The surface in question belongs to a SnoaL-like domain-containing protein from a Verrucomicrobiota bacterium. It runs along a helix near the N terminus and onto a neighboring strand and loops, mixing hydrophobic side chains with charges of both signs.

Target sequence: MNEDAALSMLLRNLKHDQVYAKRISLDCVTFDTEEKTNAYFQFALRENHTAKCGGDPDTSPIVDRYRVYRASGKIEWLNAVEDNWQPYNRSRIK

The binder is a 113-residue nanobody (VHH), starting from this sequence: DVQLVESGGGLVQPGGSLRLSCAASESLSDDSVLAWYRQGPGEQRELVAVIASDDFIEYADSVKGRFTISRDNAKNMVYLLMSNLRPEDTAVYYCNRLRGSPWGQGTQVTVSS

Backbone model:
Amino acid sequence: MNEDAALSMLLRNLKHDQVYAKRISLDCVTFDTEEKTNAYFQFALRENHTAKCGGDPDTSPIVDRYRVYRASGKIEWLNAVEDNWQPYNRSRIK
Amino acid sequence: DVQLVESGGGLVQPGGSLRLSCAASESLSDDSVLAWYRQGPGEQRELVAVIASDDFIEYADSVKGRFTISRDNAKNMVYLLMSNLRPEDTAVYYCNRLRGSPWGQGTQVTVSS
Repeated sequence: MNEDAALSMLLRNLKHDQVYAKRISLDCVTFDTEEKTNAYFQFALRENHTAKCGGDPDTSPIVDRYRVYRASGKIEWLNAVEDNWQPYNRSRIK
Repeated sequence: DVQLVESGGGLVQPGGSLRLSCAASESLSDDSVLAWYRQGPGEQRELVAVIASDDFIEYADSVKGRFTISRDNAKNMVYLLMSNLRPEDTAVYYCNRLRGSPWGQGTQVTVSS
């Protein structure tokens, strides 16, 4: 699958599972492709620091990182506490 | 590489409707992830609506129920139908890929009596 298809798949899963429903308004995030490899695309979800959303306008901290695998469509989530990639599971992401 | 050109802005009364258009310089596919943004006077640019494959559509809370994003891949077009417009919707509206690309000039929408 290409990069846009991978991003679409990630967005569908995040919306379906309501991963950010209590935490993040669409007004207040951006998406960035951090890495493209033969195996996967790596995306970062970042806070968009505007006057409306708050935070330091000179920063855009990462909320979460995801990998979408080109062949399988498998999604992994970076557990920043453990510093490892884990299978995407809505019950682990709060 | 993709150029996106906005049009359809104008002056409209509160409660009115307006349809914005976005023409892409390259073919759009069902996989394209496209978005509308807006920037009000003295404000930073904010995301308004996203359209992706498989009927994924998402709106900012401020426009839910009033704005409708759609696309026509055969015409390389993305649309934003705005209804029940309010003075706070006054902004320059831009379309772009969600993952980023160069910004166009935008199209001005002014909601005033």

All structures and effects on binding here are computed, and none has been checked by experiment. Numbering is sequential along each chain, with no antibody scheme. Swaps are always in the binder, and each mutant is compared with the parent sequence, meaning the best design so far. The starting design has no reliably modeled position on the target.

Summary for F56D: a predicted setback. This trades an aromatic ring in CDR2 for a small acid. Neither version docks convincingly, so there are no contacts to explain the drop, and the swap is discarded.

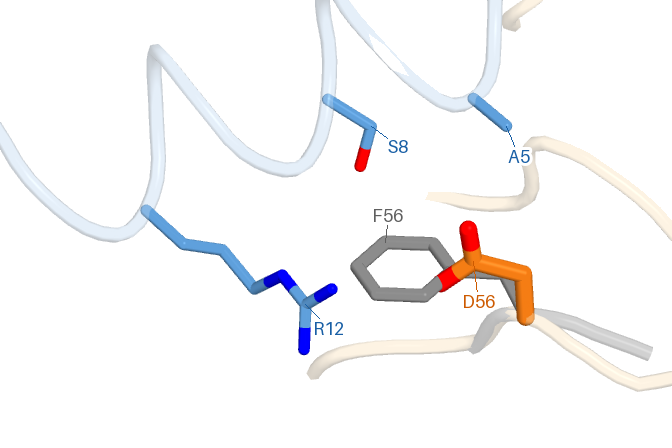
F56D with the old binder laid onto the new pose, showing the old side chain in gray, the new one in orange and target A5, S8 and R12 in blue. Here and below, any dashes link polar atoms that lie close in one sampled model; the text follows the consensus of the predictions, so the two can differ.

Should E58Q be adopted, the target is expected to be held more weakly. The CDR2 side chain keeps its size and loses its charge, but the pose remains too uncertain to say why that matters. E58 stays.

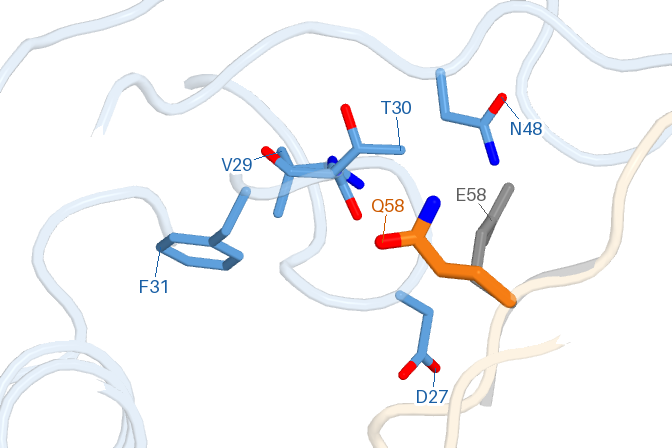
E58Q with target D27, V29, F31 and N48, the old binder overlaid on the new pose.

Note on D31Y, A52V, F56Y and R99G together: predicted binding goes down. The swaps span all three CDRs without producing a dependable pose, and I can't assign the loss to any one of them.

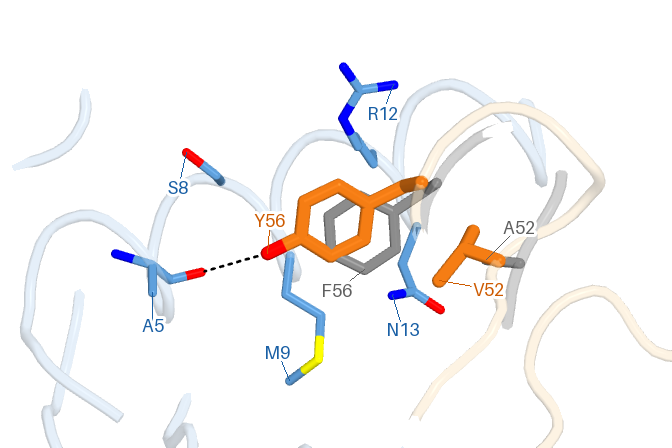
F56Y and A52V with target A5, S8, M9 and R12, the old binder overlaid on the new pose.

Next is R99P, and modeled affinity worsens. Proline removes a positive charge from CDR3 and restricts its backbone, though with no settled pose either effect could be responsible. The parent sequence stands.

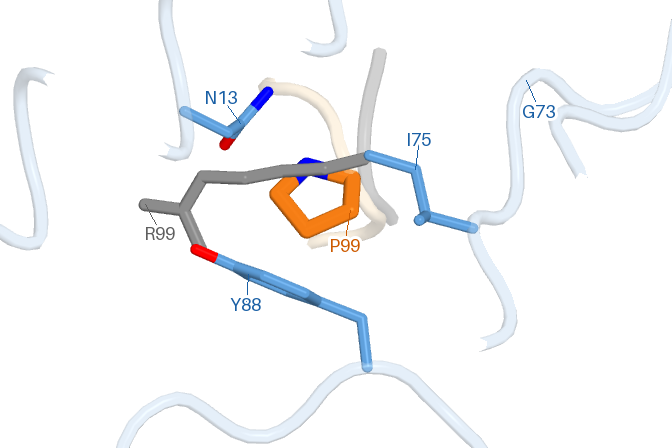
R99P with target N13, G73, I75 and Y88, the old binder overlaid on the new pose.

Combining S53A, D54E, F56Q and E58R weakens predicted binding. CDR2 loses a hydroxyl and a ring and has one charge reversed. Its placement is still unresolved, and none of these swaps is kept.

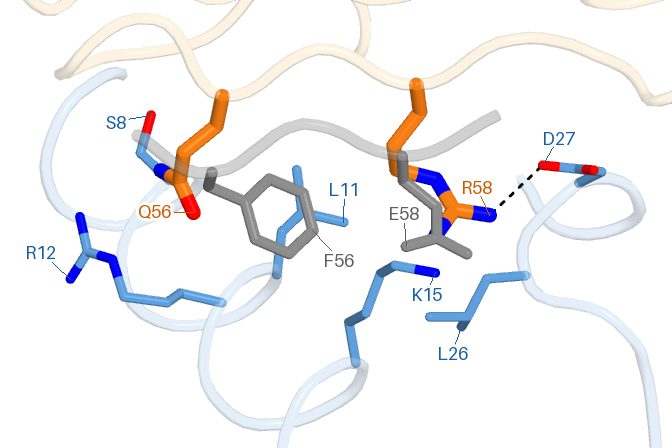
E58R and F56Q with target L11, R12, K15 and L26.

Summary for S32R, D54N, R97Y and L98A: a computed setback. This mutant redistributes charge across the CDRs and trims a CDR3 leucine, again with no trustworthy contacts to interpret. The starting design remains the parent sequence.

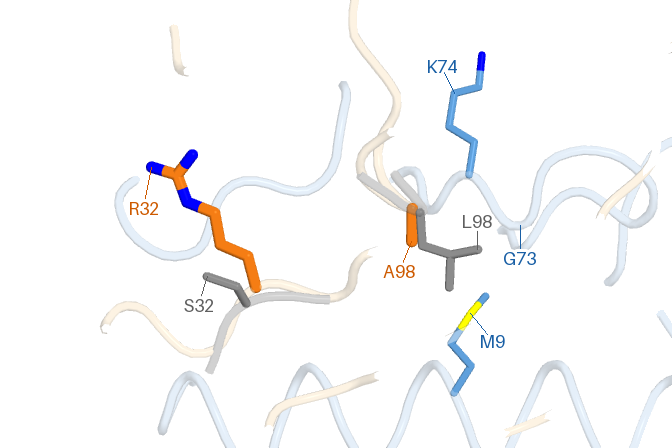
L98A and S32R with target M9, G73 and K74, the old binder overlaid on the new pose.

Should D31E, S32M, A52I and E58M be adopted, the target is predicted to be held far more tightly. A well-defined pose now appears. In CDR1, E31 lies against target D4 and A5, and M32 against target D4. In CDR2, I52 meets target S8 and R12, while M58 reaches target K15 and L26.

Longer side chains at 31, 32 and 52 plausibly give the binder more surface to lay along the helix, since even charged target residues offer carbon segments to rest on. The four swaps arrive together, so none gets individual credit. This mutant becomes the parent sequence.

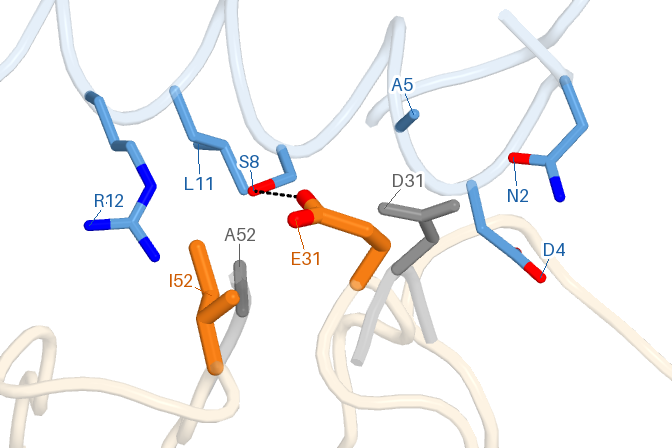
D31E and A52I with target D4, A5, S8 and R12.

Note on V33M, F56M, M58K and L98N: modeled binding goes down sharply. In the parent sequence, binder V33 touches target L7 and S8, binder F56 covers target L11, R12 and K15, and binder L98 rests on target L7 and F31. The mutant alters all that packing, puts a lysine where M58 meets target K15 and L26, and loses the defined pose. Poorer fit and charge repulsion are both plausible causes.

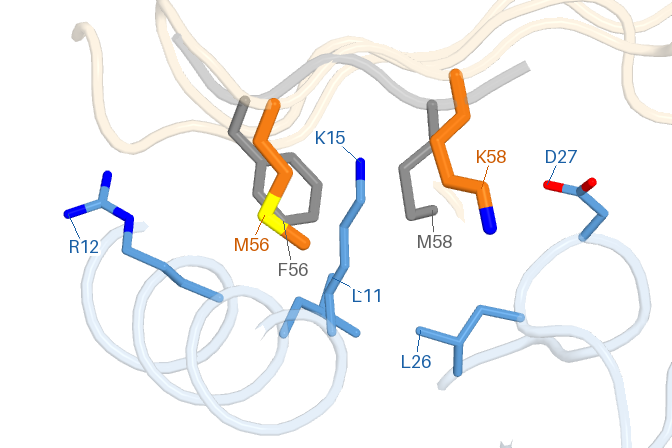
F56M and M58K with target L11, R12, K15 and L26.

With E31W, predicted affinity worsens greatly. The CDR1 glutamate sits against target D4 and A5, whereas the tryptophan mutant has no reliable placement. A bulky ring may be hard to accommodate at this end of the helix, and E31 stays.

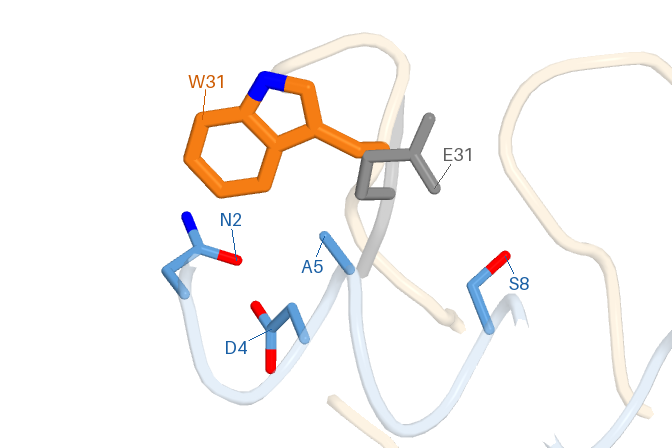
E31W with target N2, D4, A5 and S8.

D54T has essentially no effect on predicted binding. Neither residue makes a consistent target contact from this CDR2 position, which probably explains the tolerance. A close approach between the positive charges of binder R99 and target K36 disappears without evident benefit, and the swap is not carried forward.

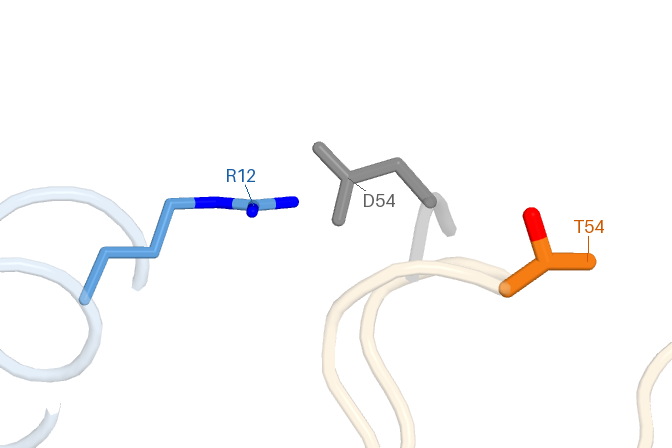
D54T with target R12.

Summary for M58E: a predicted improvement. Methionine contacts target K15 and L26, while glutamate gives up L26, still lies along K15 and adds a salt bridge to it. Nearby, binder L47 shifts from target D27 to L26, binder S62 loses its packing against target K52, and binder E46 moves up against the like-charged target D27.

The salt bridge seems to outweigh any cost of those shifts. This swap also restores the starting residue, so the earlier four-swap gain does not require M58. The mutant becomes the parent sequence.

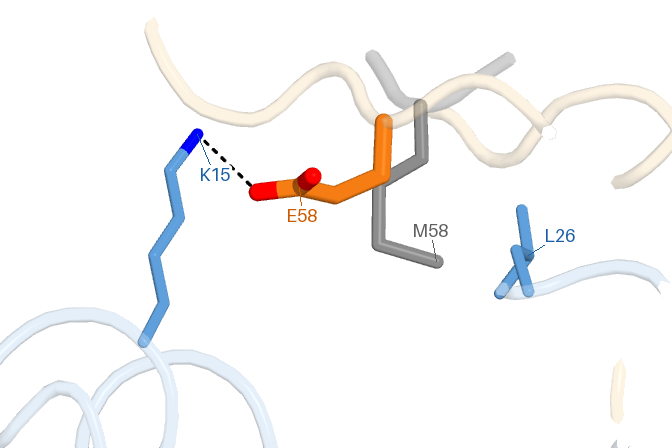
M58E with target K15 and L26.

Should R99T be adopted, the modeled hold on the target tightens. In CDR3, arginine rests on target E3 and forms salt bridges with target E3 and D4, but it also sits near the positive target K36. Threonine fits against target E3, D4 and L7 and hydrogen bonds to D4. Binder D61 also gains packing and a backbone hydrogen bond with target S25.

My reading is that a compact fit without the repulsion is worth more here than the salt bridges. T99 joins the parent sequence.

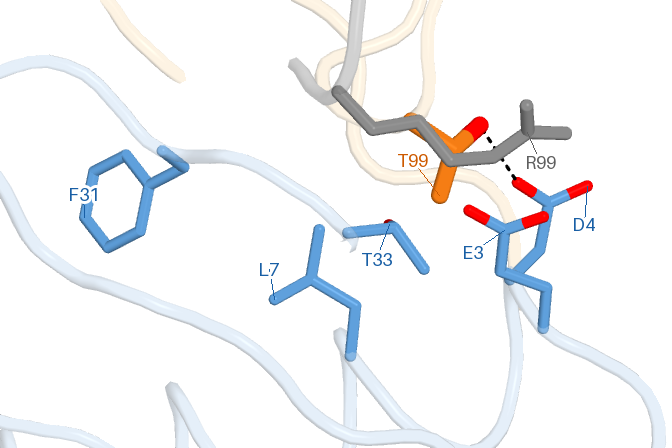
R99T with target E3, D4, L7 and F31.

Note on F56L: predicted binding stays about where it is. Leucine keeps the contacts with target R12 and K15 but no longer reaches target L11. Binder I52 picks up that leucine and binder E58 gains target L26, which may compensate. Contacts from binder V33 to target L7 and binder I52 to target S8 are lost, as is the hydrogen bond from binder S53 to target R12. F56 stays.

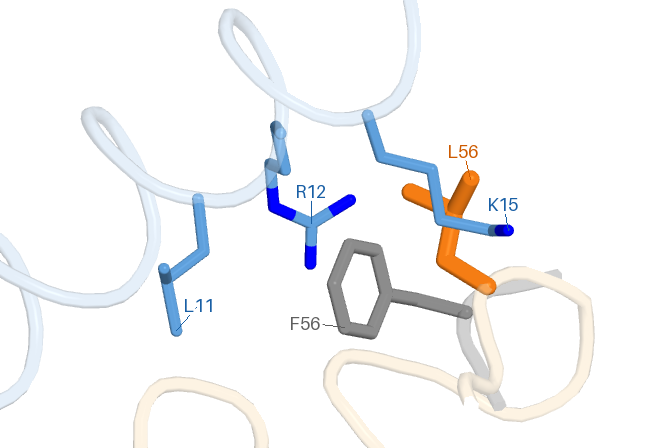
F56L with target L11, R12 and K15.

With F56W, computed affinity is far worse. Tryptophan touches the same target L11, R12 and K15 as phenylalanine, so its own contacts don't explain the drop. Elsewhere, binder I52 gains target L11 and binder E58 gains target L26, but binder V33 loses both target L7 and L11. The larger ring may nudge CDR1 away from the helix. The swap is discarded.

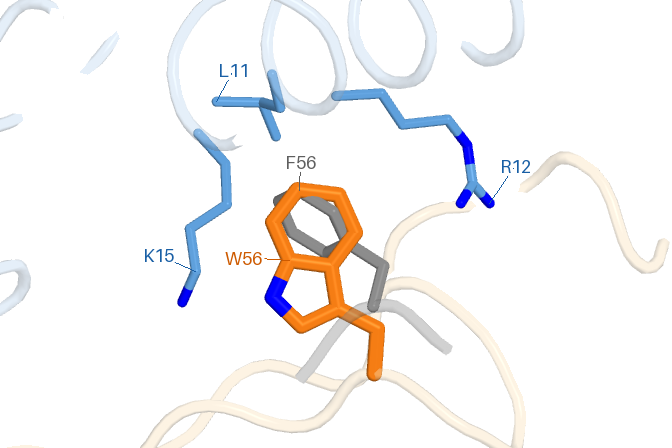
F56W with target L11, R12 and K15.

The set E31D, M32S, I52L and T99V weakens predicted binding. Binder D31 still meets target A5, and binder L52 still meets target S8 and R12, but S32 only grazes target D4. Binder V99 contacts target E3, L7, F31 and D32 and lacks the hydroxyl that bonds to target D4. A looser grip on that aspartate is a reasonable guess, though no swap is isolated. The parent sequence stands.

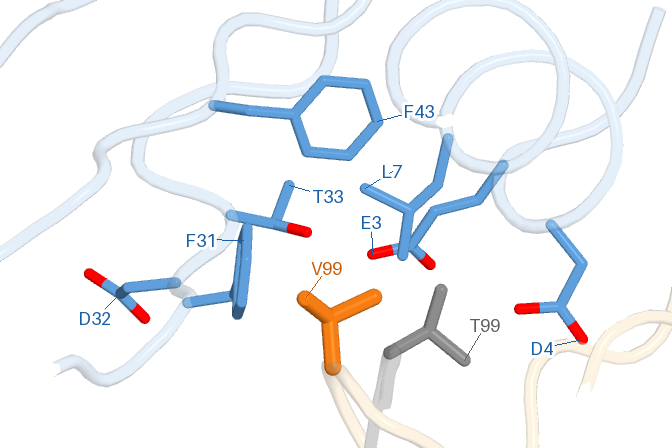
T99V with target E3, D4, L7, F31 and D32.

Summary for V50T, F56H, Y59M and L98F: a large predicted setback. In the parent sequence, binder V50 sits on target L26, which binder Y59 just brushes, while binder F56 covers the helix and binder L98 meets target L7 and F31. The mutant has no dependable pose. Added polarity at 50 and 56 or added bulk at 98 could each disturb this hydrophobic packing.

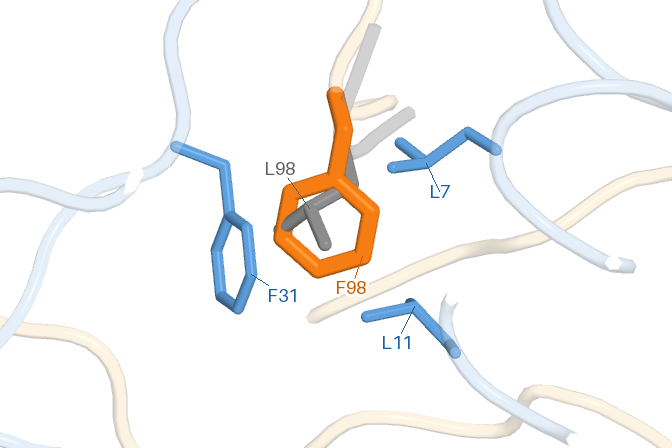
L98F with target L7, L11 and F31, the mutant laid onto the earlier design's pose.

Should V33M be adopted alone, the target is expected to be held far more weakly. This CDR1 valine nestles against target L7, S8 and L11, and with methionine the pose becomes uncertain. The space probably suits a short branched side chain. That could also contribute to the loss in the earlier combination containing V33M. Valine stays.

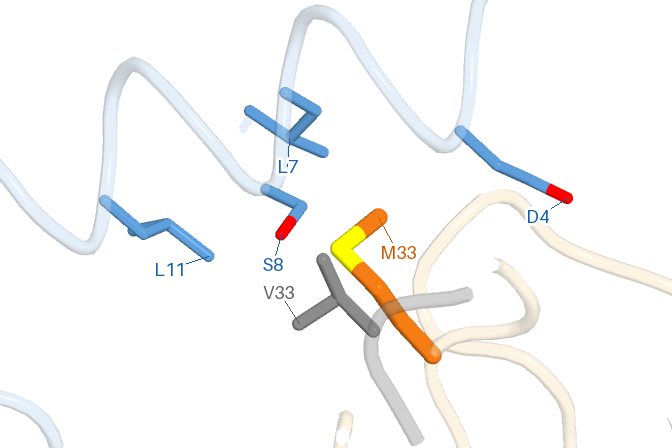
V33M with target D4, L7, S8 and L11.

Note on I52L, I57S, Y59V and R97K: predicted binding goes down. The swapped residues keep their partners: L52 meets target S8 and R12, S57 retains the backbone hydrogen bond to target K15, V59 skims target L26, and K97 keeps the salt bridge to target D4 while adding packing there.

The cost may be indirect, since binder V33 loses target L7, binder S53 loses its hydrogen bond to target R12, and binder E58 stops packing along target K15. None of the swaps is kept.

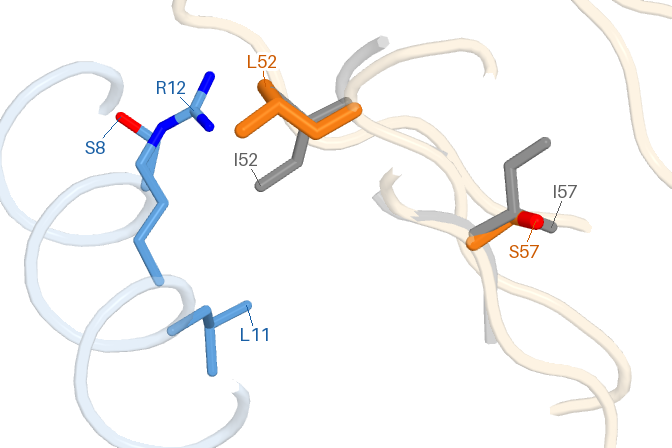
I52L and I57S with target S8, L11 and R12.

For V50L, I52L, F56Y and T99R, modeled affinity worsens greatly. The parent residues contact target L26 and the helix from E3 to K15, and the mutant can no longer be placed reliably. T99R undoes a favorable swap, and extra bulk at 50 and 56 may crowd the interface, but their shares can't be separated.

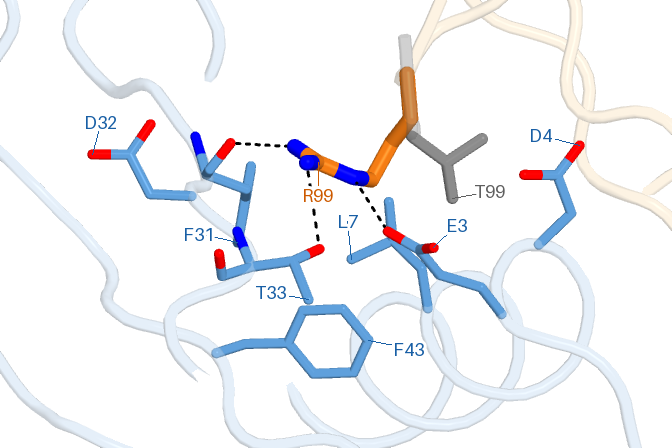
T99R with target E3, D4, L7 and F31.

The best design overall is the parent sequence established by R99T. It differs from the start by D31E, S32M, A52I and R99T, has a confidently modeled interface, and is predicted to bind far better.

Final sequence: DVQLVESGGGLVQPGGSLRLSCAASESLSDEMVLAWYRQGPGEQRELVAVIISDDFIEYADSVKGRFTISRDNAKNMVYLLMSNLRPEDTAVYYCNRLTGSPWGQGTQVTVSS

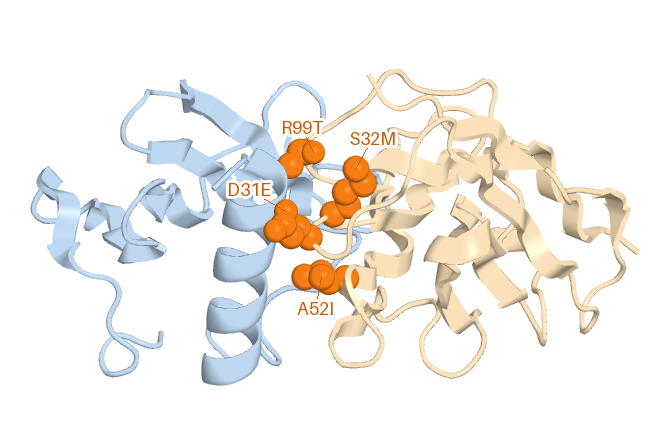
The whole final complex, with the target in pale blue, the binder in pale orange and side chains that differ from the start as orange spheres.

For this target, the predictions favor closely sized hydrophobic side chains along the helix and beside it. That means binder V33 against target L7, S8 and L11, binder I52 against target S8 and R12, and phenylalanine or leucine at 56 against target R12 and K15. Binder L47, V50 and L98 extend the packing over target L26 and F31. Binder E31 and M32 cover the start of the helix, though their gains are seen only in combination.

Around that core, the models favor matched polar partners: binder E58 for target K15, binder S53 and D55 for target R12, and binder R97 plus a small hydroxyl-bearing T99 for target D4. The framework contributes too, with binder Q44, R45, E46, D61 and S62 bonding to the target's loops. The swaps most clearly disfavored are tryptophan at 31 or 56 and methionine at 33, and the predictions also argue against giving up the acid at 58 or returning to arginine at 99.